The starting design is a 71-residue, three-helix minibinder set against a response regulator receiver domain-containing protein from Solirubrobacter. All structures and binding outcomes described here are predictions, with no affinity measurements behind them.

Target sequence: MPELPSALVVDDDPVSLMLLSAWATGAGLKPATATDGLQAHRILLSGLKPAVIVTDIEMPKLDGHALIKRVRENVALSTIPVIVVSSQPPEDEHEADHWFGKGDSARVTSVLRAVAAAAG

Starting binder sequence: SLSDSEQISRLVRLALRSYAEARRAGVSKAEFVALAREVVRRMAASSKDKKAMQSERNLRRFADALDEALQ

In silico complex, binder last:
């Protein structure tokens, strides 16, 4: 039987991290948590191949834009879907596959369930 | 400015709203508490500087208060 696919969830705020983790869990994904973009990038380089990355933008050390850039520049990681969940409005030239607000639970969980089904 | 205790109470109220979202997504109370404690553990381990250590104490207080509130 297949293991649950992983979701890498990234946010420096504890309440936000719990929210992202709960959304991933509810969608049938196993959350792996990171508290900033640098920790997230290290987890990816250590061999985790998540089915999806869910990230905030404003984070210390390495922000969400820089994280996405590193993901897209690495051939082994470049096709992983990236969802931004942020209080900031979407920027015109972002490289995320989706950009949602922290209150958009129905939209976020819909995408996460589709990702989980596709990975399964 | 808000005291540490008032900040913790505010974070618990915000986390309880997140729990309502988690329940709509099918996440149990036990699962949510486990997620909250894991988040606290990871944040407490993320830095060794003085600011991180002060945040660690407040994060532990937050997790305990949330666990009590969800009883």
């Amino acid at each position: 039987m297949p293991e649950l696919p992983s979701a890498l969830v990234v946010d420096d705020d504890p309440v936000s991290l719990m929210l992202l983790s709960a959304w991933a869990t509810g969608a049938g994904l196993k959350p792996a948590t990171a508290t900033d973009g640098l920790q997230a990038h290290r987890i990816l380089l250590s061999g985790l191949k998540p089915a999806v990355i869910v990230t905030d933008i404003e984070m210390p050390k390495l922000d969400g834009h820089a994280l996405i850039k590193r993901v897209r520049e690495n051939v082994a990681l470049s096709t992983i879907p990236v969802i931004v969940v942020s209080s900031q409005p979407p920027e015109d030239e972002h490289e995320a596959d989706h950009w949602f607000g922290k209150g958009d639970s129905a939209r976020v969980t819909s995408v996460l369930r589709a990702v989980a089904a596709a990975a399964g | 400015s808000l005291s540490d205790s008032e900040q913790i109470s505010r974070l618990v109220r915000l986390a309880l709203r997140s729990y309502a979202e988690a329940r709509r997504a099918g996440v149990s109370k036990a699962e949510f508490v486990a997620l909250a404690r894991e988040v606290v553990r990871r944040m407490a381990a993320s830095s060794k500087d003085k600011k991180a250590m002060q945040s660690e104490r407040n994060l532990r207080r937050f997790a305990d208060a949330l666990d009590e509130a969800l009883q």

The binder lies mainly along the target helix running from P14 to G26. From binder helix 1, L14 meets target V15, while E21 rests against target L19 and hydrogen-bonds to S105. V27, in the following loop, covers target A22 and T25. Helix 2 places F32 and A36 against target M18, L35 against S21 and A22, and V39 against P14, L17 and M18. Farther along, binder R42 reaches target T33, and binder M43 spans target D12, D13, P14 and T35. Helix 3 adds F62, beside target M18.

Each mutant carries swaps in the binder and is compared with the current lead, initially the starting design. Swaps carry forward only when their mutant becomes the current lead.

## Mutant 1: E21R and A36V

With E21R and A36V, predicted binding is greatly reduced. The mutant cannot be placed reliably on the target, so its contacts are unknown. A branched valine may crowd target M18 where A36 fits, although the charge reversal near target L19 and S105 could also contribute.

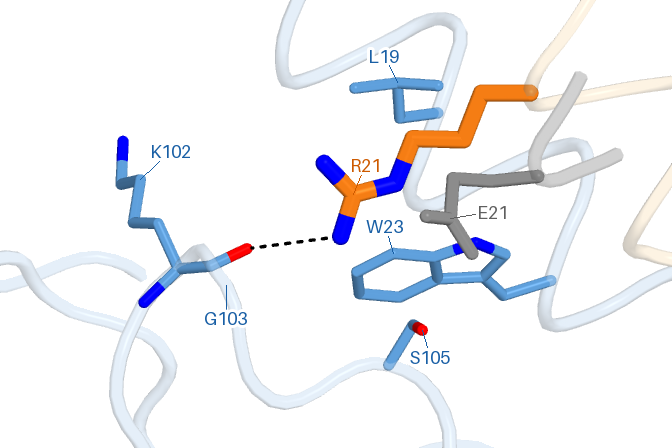
E21R near target L19, W23 and S105, with the old side chain gray, the new one orange and target residues blue. The close-ups each come from a single predicted structure, whose polar contacts are dashed; some don't hold up in repeat predictions, and the text doesn't count them.

## Mutant 2: A15L and A36I

The A15L and A36I mutant is a far poorer predicted binder. In the current lead, A15 on helix 1 grazes target V15 and M18, and A36 on helix 2 sits against M18. No dependable arrangement emerges, but enlarging both alanines plausibly leaves too little room for that methionine.

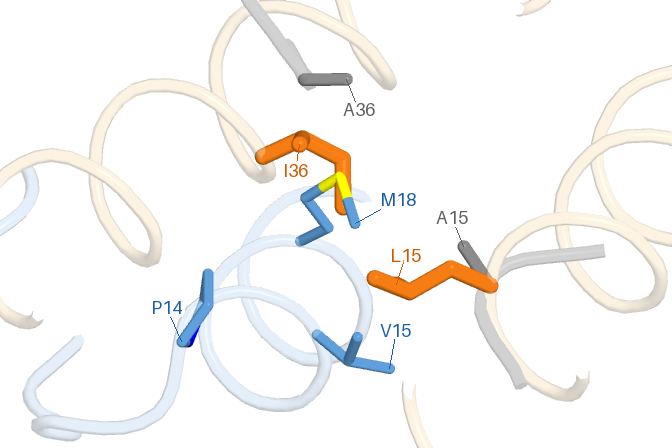
A15L and A36I laid onto the earlier design's pose, beside target P14, V15 and M18.

## Mutant 3: E21K and V39A

Combining E21K with V39A is computed to be unfavorable. Binder K21 still meets target L19 but lacks the hydrogen bond to S105, and the shorter A39 retains target L17 and M18 while losing P14. Target M18 gains binder A15 as a neighbor and loses F62. Either thinner nonpolar packing or the missing bond could account for the decline.

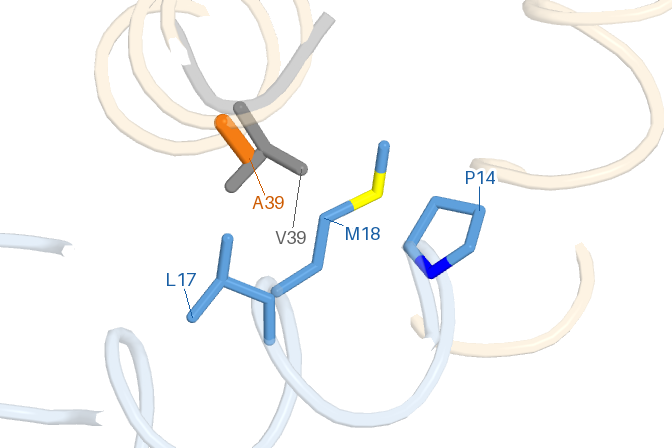
V39A with target P14, L17 and M18.

## Mutant 4: A22E and L59I

The design bearing A22E and L59I is expected to be a much weaker binder. Binder A22 only brushes the target's own A22, and L59 on helix 3 has no lasting target contact. The mutant's placement is uncertain, and these sparse contacts do not explain the loss.

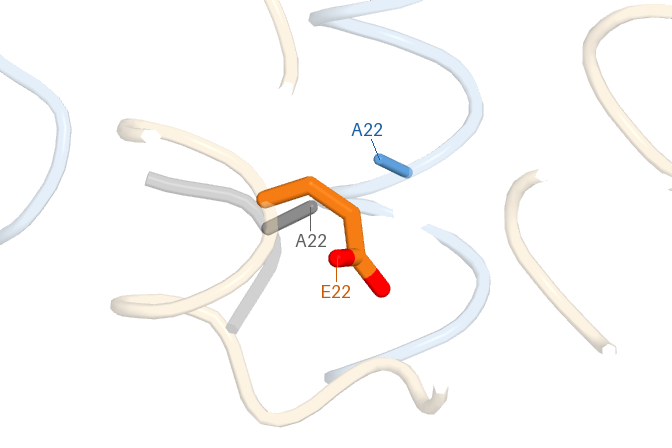
The binder swap A22E beside target A22.

## Mutant 5: L35F and V39F

L35F and V39F together sharply reduce predicted binding. The original helix 2 side chains lie directly against the target helix, covering P14, L17, M18, S21 and A22 between them. Aromatic rings may be too bulky for this close fit, though there is no trustworthy model of the mutant complex to confirm it.

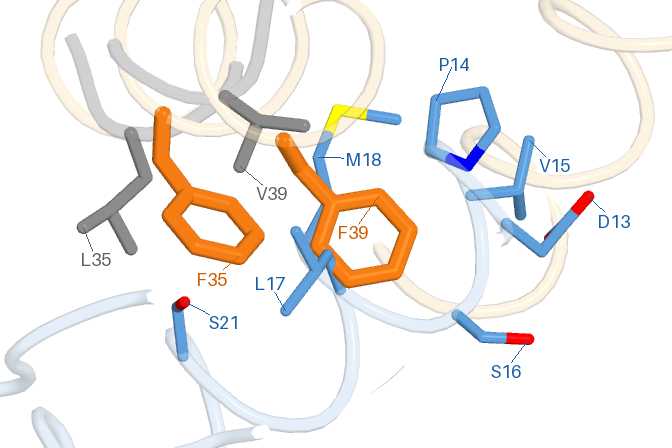
L35F and V39F overlaid on the earlier pose, with target P14, L17, M18 and S21.

## Mutant 6: A15G and R42P

A15G with R42P is computed to be strongly unfavorable. How the mutant sits is unresolved. Proline removes the long side chain that meets target T33 and cannot donate a helical backbone hydrogen bond, while glycine may loosen helix 1 near target V15 and M18. Destabilized binder helices are thus a reasonable inference.

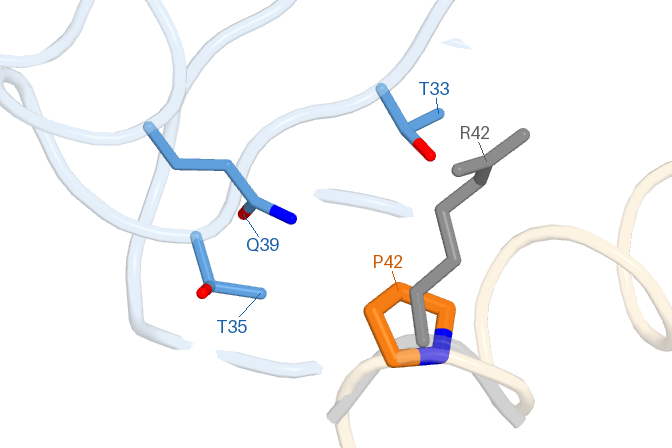
R42P near target T33, T35 and Q39.

## Mutant 7: L11F and V39F

The L11F and V39F mutant is predicted to bind more weakly. On helix 1, F11 loses leucine's faint contact with target V15, and on helix 2, F39 keeps target L17 and M18 but not P14. The binder shifts, bringing its R17 onto target V15 while its V27, M43 and F62 part from target T25, T35 and M18, respectively. The larger ring at position 39 may be pushing it out of place.

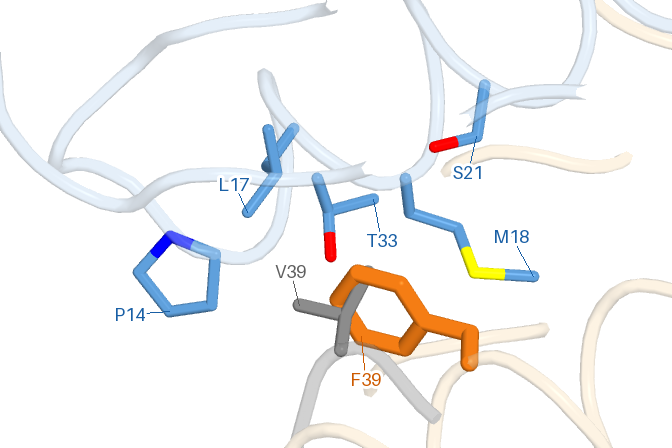
V39F among target P14, L17, M18, S21 and T33.

## Mutant 8: V27H and F62L

Predicted binding is much reduced by V27H and F62L. Histidine puts a polar ring in the loop that covers target A22 and T25, and leucine shortens the reach of helix 3 toward target M18. Either could disturb the packing, but the new contacts cannot be assigned with confidence.

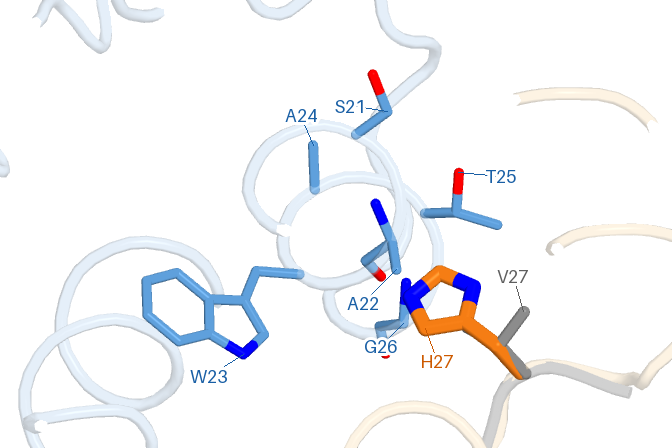
V27H superimposed on the earlier pose, near target A22, T25 and G26.

## Mutant 9: L14Q and S18G

The L14Q and S18G mutant is a far better predicted binder. On helix 1, Q14 preserves the contact with target V15, while G18 gives up serine's glancing contacts with target V15 and L19. Target M18 now engages binder A15 and L35 and loses F62. Removing a hydroxyl from a nonpolar patch may let the helices settle better, and glutamine may suit the interface edge, but the effects cannot be separated. This mutant becomes the current lead.

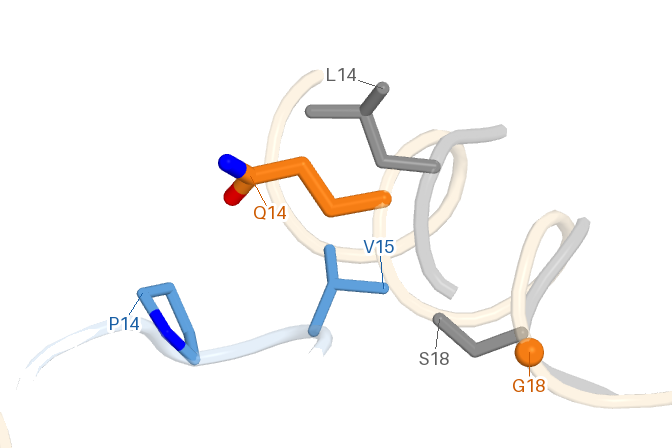
L14Q and S18G near target P14 and V15, with the old binder laid onto the new pose.

## Mutant 10: Q14K and G18V

With Q14K and G18V, the design is predicted to bind more tightly. Binder K14 still leans on target V15, and V18 nestles against target V15, M18 and L19, where glycine has no persistent contact. Binder E31 also picks up target T25. Filling the hydrophobic patch with valine is an appealing explanation, although lysine may share the credit. Both swaps carry forward into the current lead.

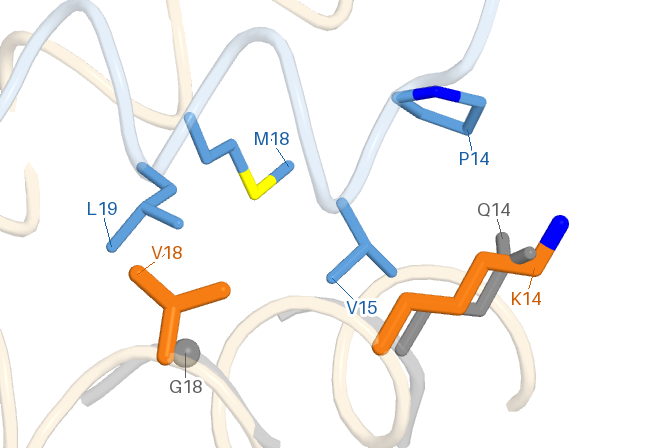
Q14K and G18V with target P14, V15, M18 and L19.

## Mutant 11: V18L and L35N

The pairing of V18L and L35N is computed to be highly unfavorable. Binder L18 touches the same target residues as valine. N35 keeps target S21 and hydrogen-bonds to T25, but abandons M18 and A22. Elsewhere, binder F32 and F62 gain target M18 and V39 gains target P14, while E21 loses target L19. The new contacts seem a poor trade for leucine's nonpolar surface at position 35, though crowding at position 18 is also possible.

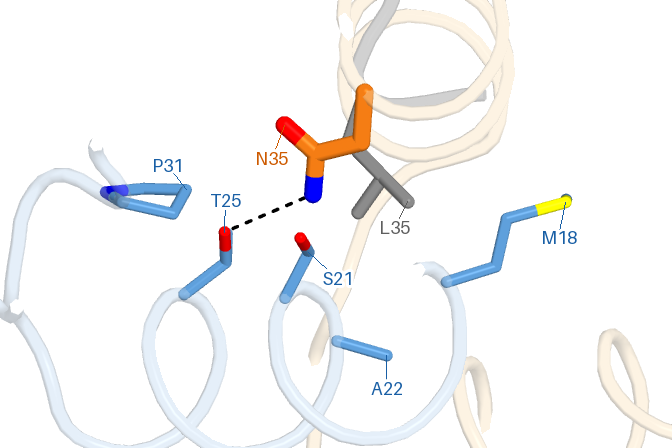
L35N facing target M18, S21, A22 and T25.

## Mutant 12: A25Q and V27F

A25Q and V27F give a poorer predicted binder. At the end of helix 1, the backbone hydrogen bond from A25 to target R113 gives way to Q25 contacts with target W23 and G26. F27 covers target A22 and T25 as valine does. However, binder E21 loses its bond to target S105, and binder E31 and L35 leave target T25 and M18, respectively. Added bulk around the loop may unsettle its neighbors.

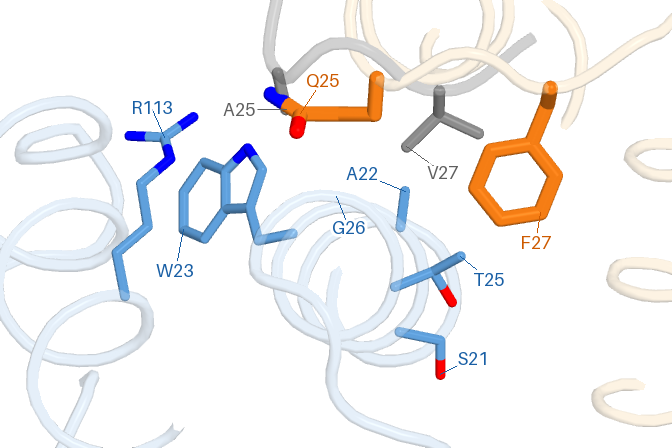
A25Q and V27F beside target A22, W23, T25, G26 and R113.

## Mutant 13: K14R and V39T

Predicted binding is reduced with K14R and V39T. Binder R14 keeps target V15 and adds a salt bridge to D13, while T39 retains target L17 and M18 and adds P14. Target M18 exchanges binder A15 and V18 for F32 and F62, and binder E21 loses the hydrogen bond it makes to target W23 in the current lead. Burying threonine's hydroxyl among nonpolar groups may cost more than the salt bridge returns.

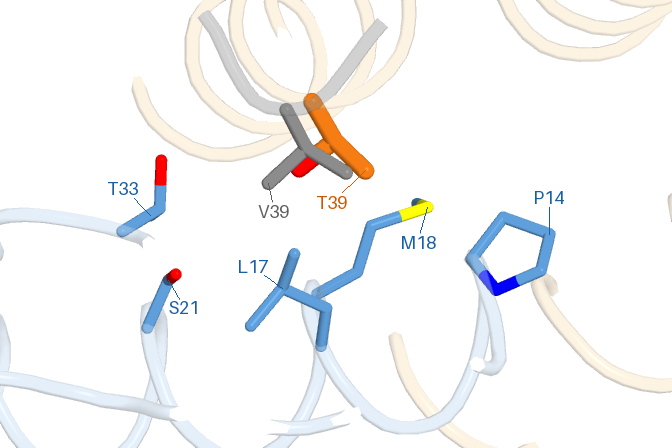
V39T against target P14, L17 and M18.

## Mutant 14: V18R and S46A

The mutant carrying V18R and S46A is expected to be a weaker binder. R18 lies along target V15 and L19 and hydrogen-bonds to the V15 backbone, but misses M18. On helix 2, A46 lacks the hydroxyl that bonds to target T35 and scarcely reaches that residue. Binder E21 also loses its bonds to target W23 and S105, so both polar and nonpolar losses may contribute.

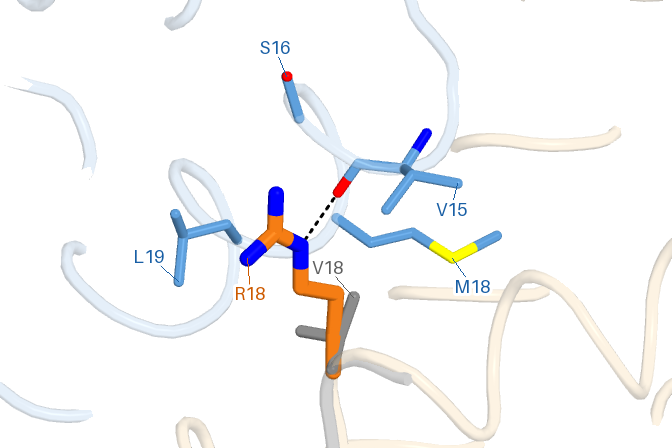
V18R with target V15, S16, M18 and L19.

## Mutant 15: R23K and M43L

R23K and M43L leave predicted binding essentially unchanged. Position 23 on helix 1 has no sustained target contact with either side chain. Binder L43 holds target P14 and T35 but lets go of D13 and L17, suggesting that methionine's extra reach adds little. Neither swap is kept.

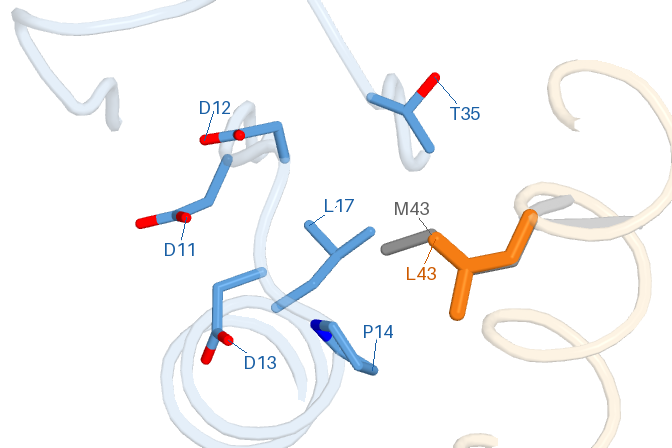
M43L near target D13, P14, L17 and T35.

## Mutant 16: E31D and L35A

With E31D and L35A, the design is predicted to bind far more weakly. On helix 2, D31 maintains the contact with target T25, whereas A35 loses target M18 and A22 and only skims S21 and T25. The bond from binder E21 to target W23 also disappears. As with asparagine, losing leucine's hydrophobic packing is the likelier cause.

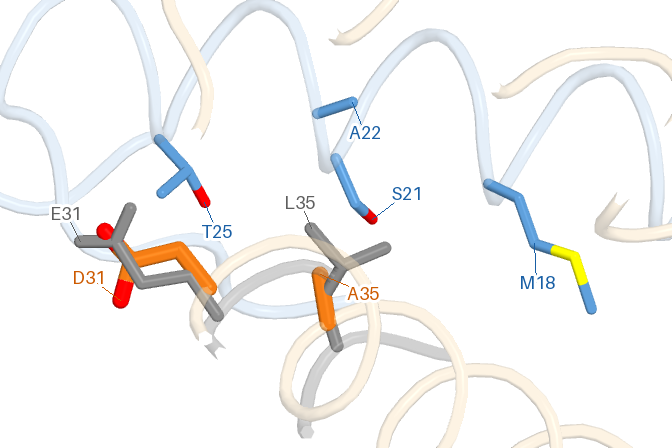
L35A and E31D opposite target M18, S21, A22 and T25.

## Mutant 17: E31I and F62R

E31I plus F62R makes a much poorer predicted binder. I31 has only marginal contact with target T25, and R62 loses phenylalanine's light touch on target M18. Binder V39 gains target P14, but binder A15 and V18 disengage from target M18 and V15, respectively, and E21 no longer bonds to target W23. Such scattered changes could reflect a new charge disturbing the packing among the binder's own helices.

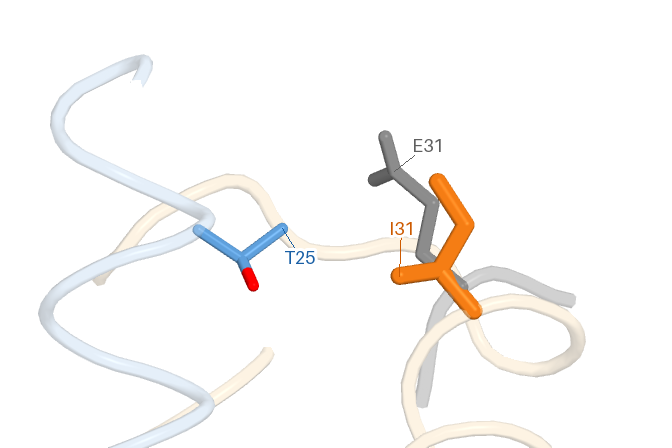
E31I beside target T25.

## Mutant 18: E21K and M43D

The combination of E21K and M43D is computed to be roughly neutral. Binder K21 retains target L19 but loses W23 and S105, including the hydrogen bonds. D43 keeps only target P14, binder S46 loses its bond to target T35, and binder V39 gains target P14. The contacts do not explain why so much loss is tolerated, and the current lead stays in place.

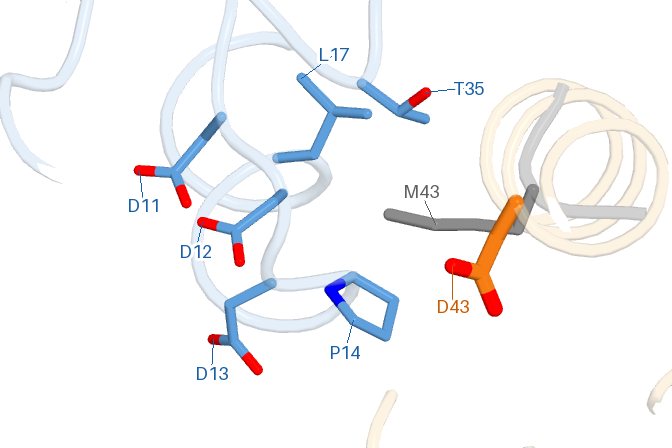
M43D near target D12, D13, P14, L17 and T35.

## Mutant 19: E21D and V39F

Predicted binding is greatly reduced by E21D and V39F. The shorter D21 reaches only target L19, while F39 remains against target L17 and M18. Binder F32 gains target M18, but binder V18, E31 and A36 separate from target V15, T25 and M18, respectively. Because mutant 18 tolerates similar losses at position 21, the bulky phenylalanine is the stronger suspect.

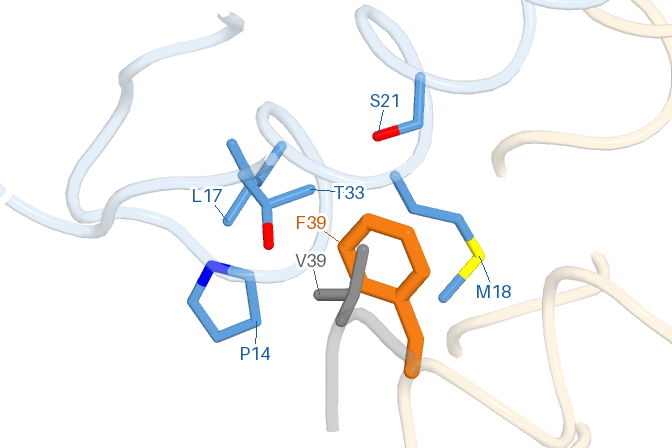
V39F with target P14, L17, M18, S21 and T33.

## The final design and the target's preferences

Mutant 10 is the best design overall. It differs from the start by L14K and S18V and is expected to be a much stronger binder, with a confidently modelled interface.

Final binder sequence: SLSDSEQISRLVRKALRVYAEARRAGVSKAEFVALAREVVRRMAASSKDKKAMQSERNLRRFADALDEALQ

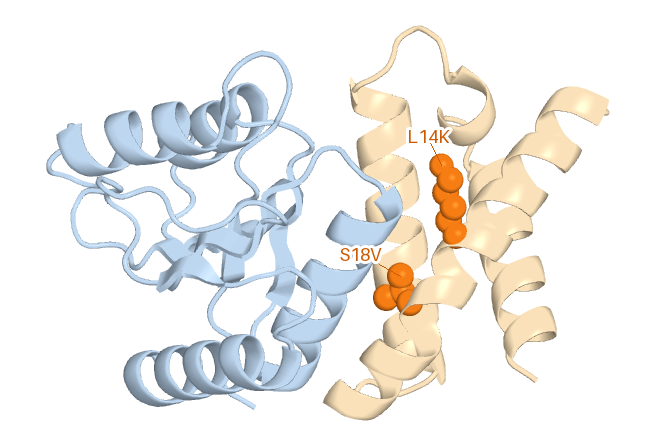
The whole final complex, with the target pale blue, the binder pale orange and the side chains that differ from the start as orange spheres.

The predictions favor a closely fitted nonpolar surface around target M18 and its helical neighbors V15, L17, L19 and A22. Binder positions 18, 35 and 39 appear to carry this interface, with valine at 18 and 39 and leucine at 35, while alanines at 15 and 36 leave room for the methionine. Since all swaps come in pairs, these individual preferences are inferences.

Toward the rim, the favored design has K14 alongside target V15, a compact V27 and E31 at target T25, and hydrogen bonds from the A25 backbone to target R113 and from S46 to target T35. Binder positions 21 and 43 look more permissive despite their contacts, accepting lysine at 21 and leucine or aspartate at 43 in particular pairings.

The predictions argue against aromatic, polar or undersized residues at binder positions 35 and 39, and against added bulk at 15, 27 and 36. They also favor retaining F62 and keeping proline out of helix 2. An extra hydrogen bond or salt bridge is not expected to pay for disturbed packing around target M18.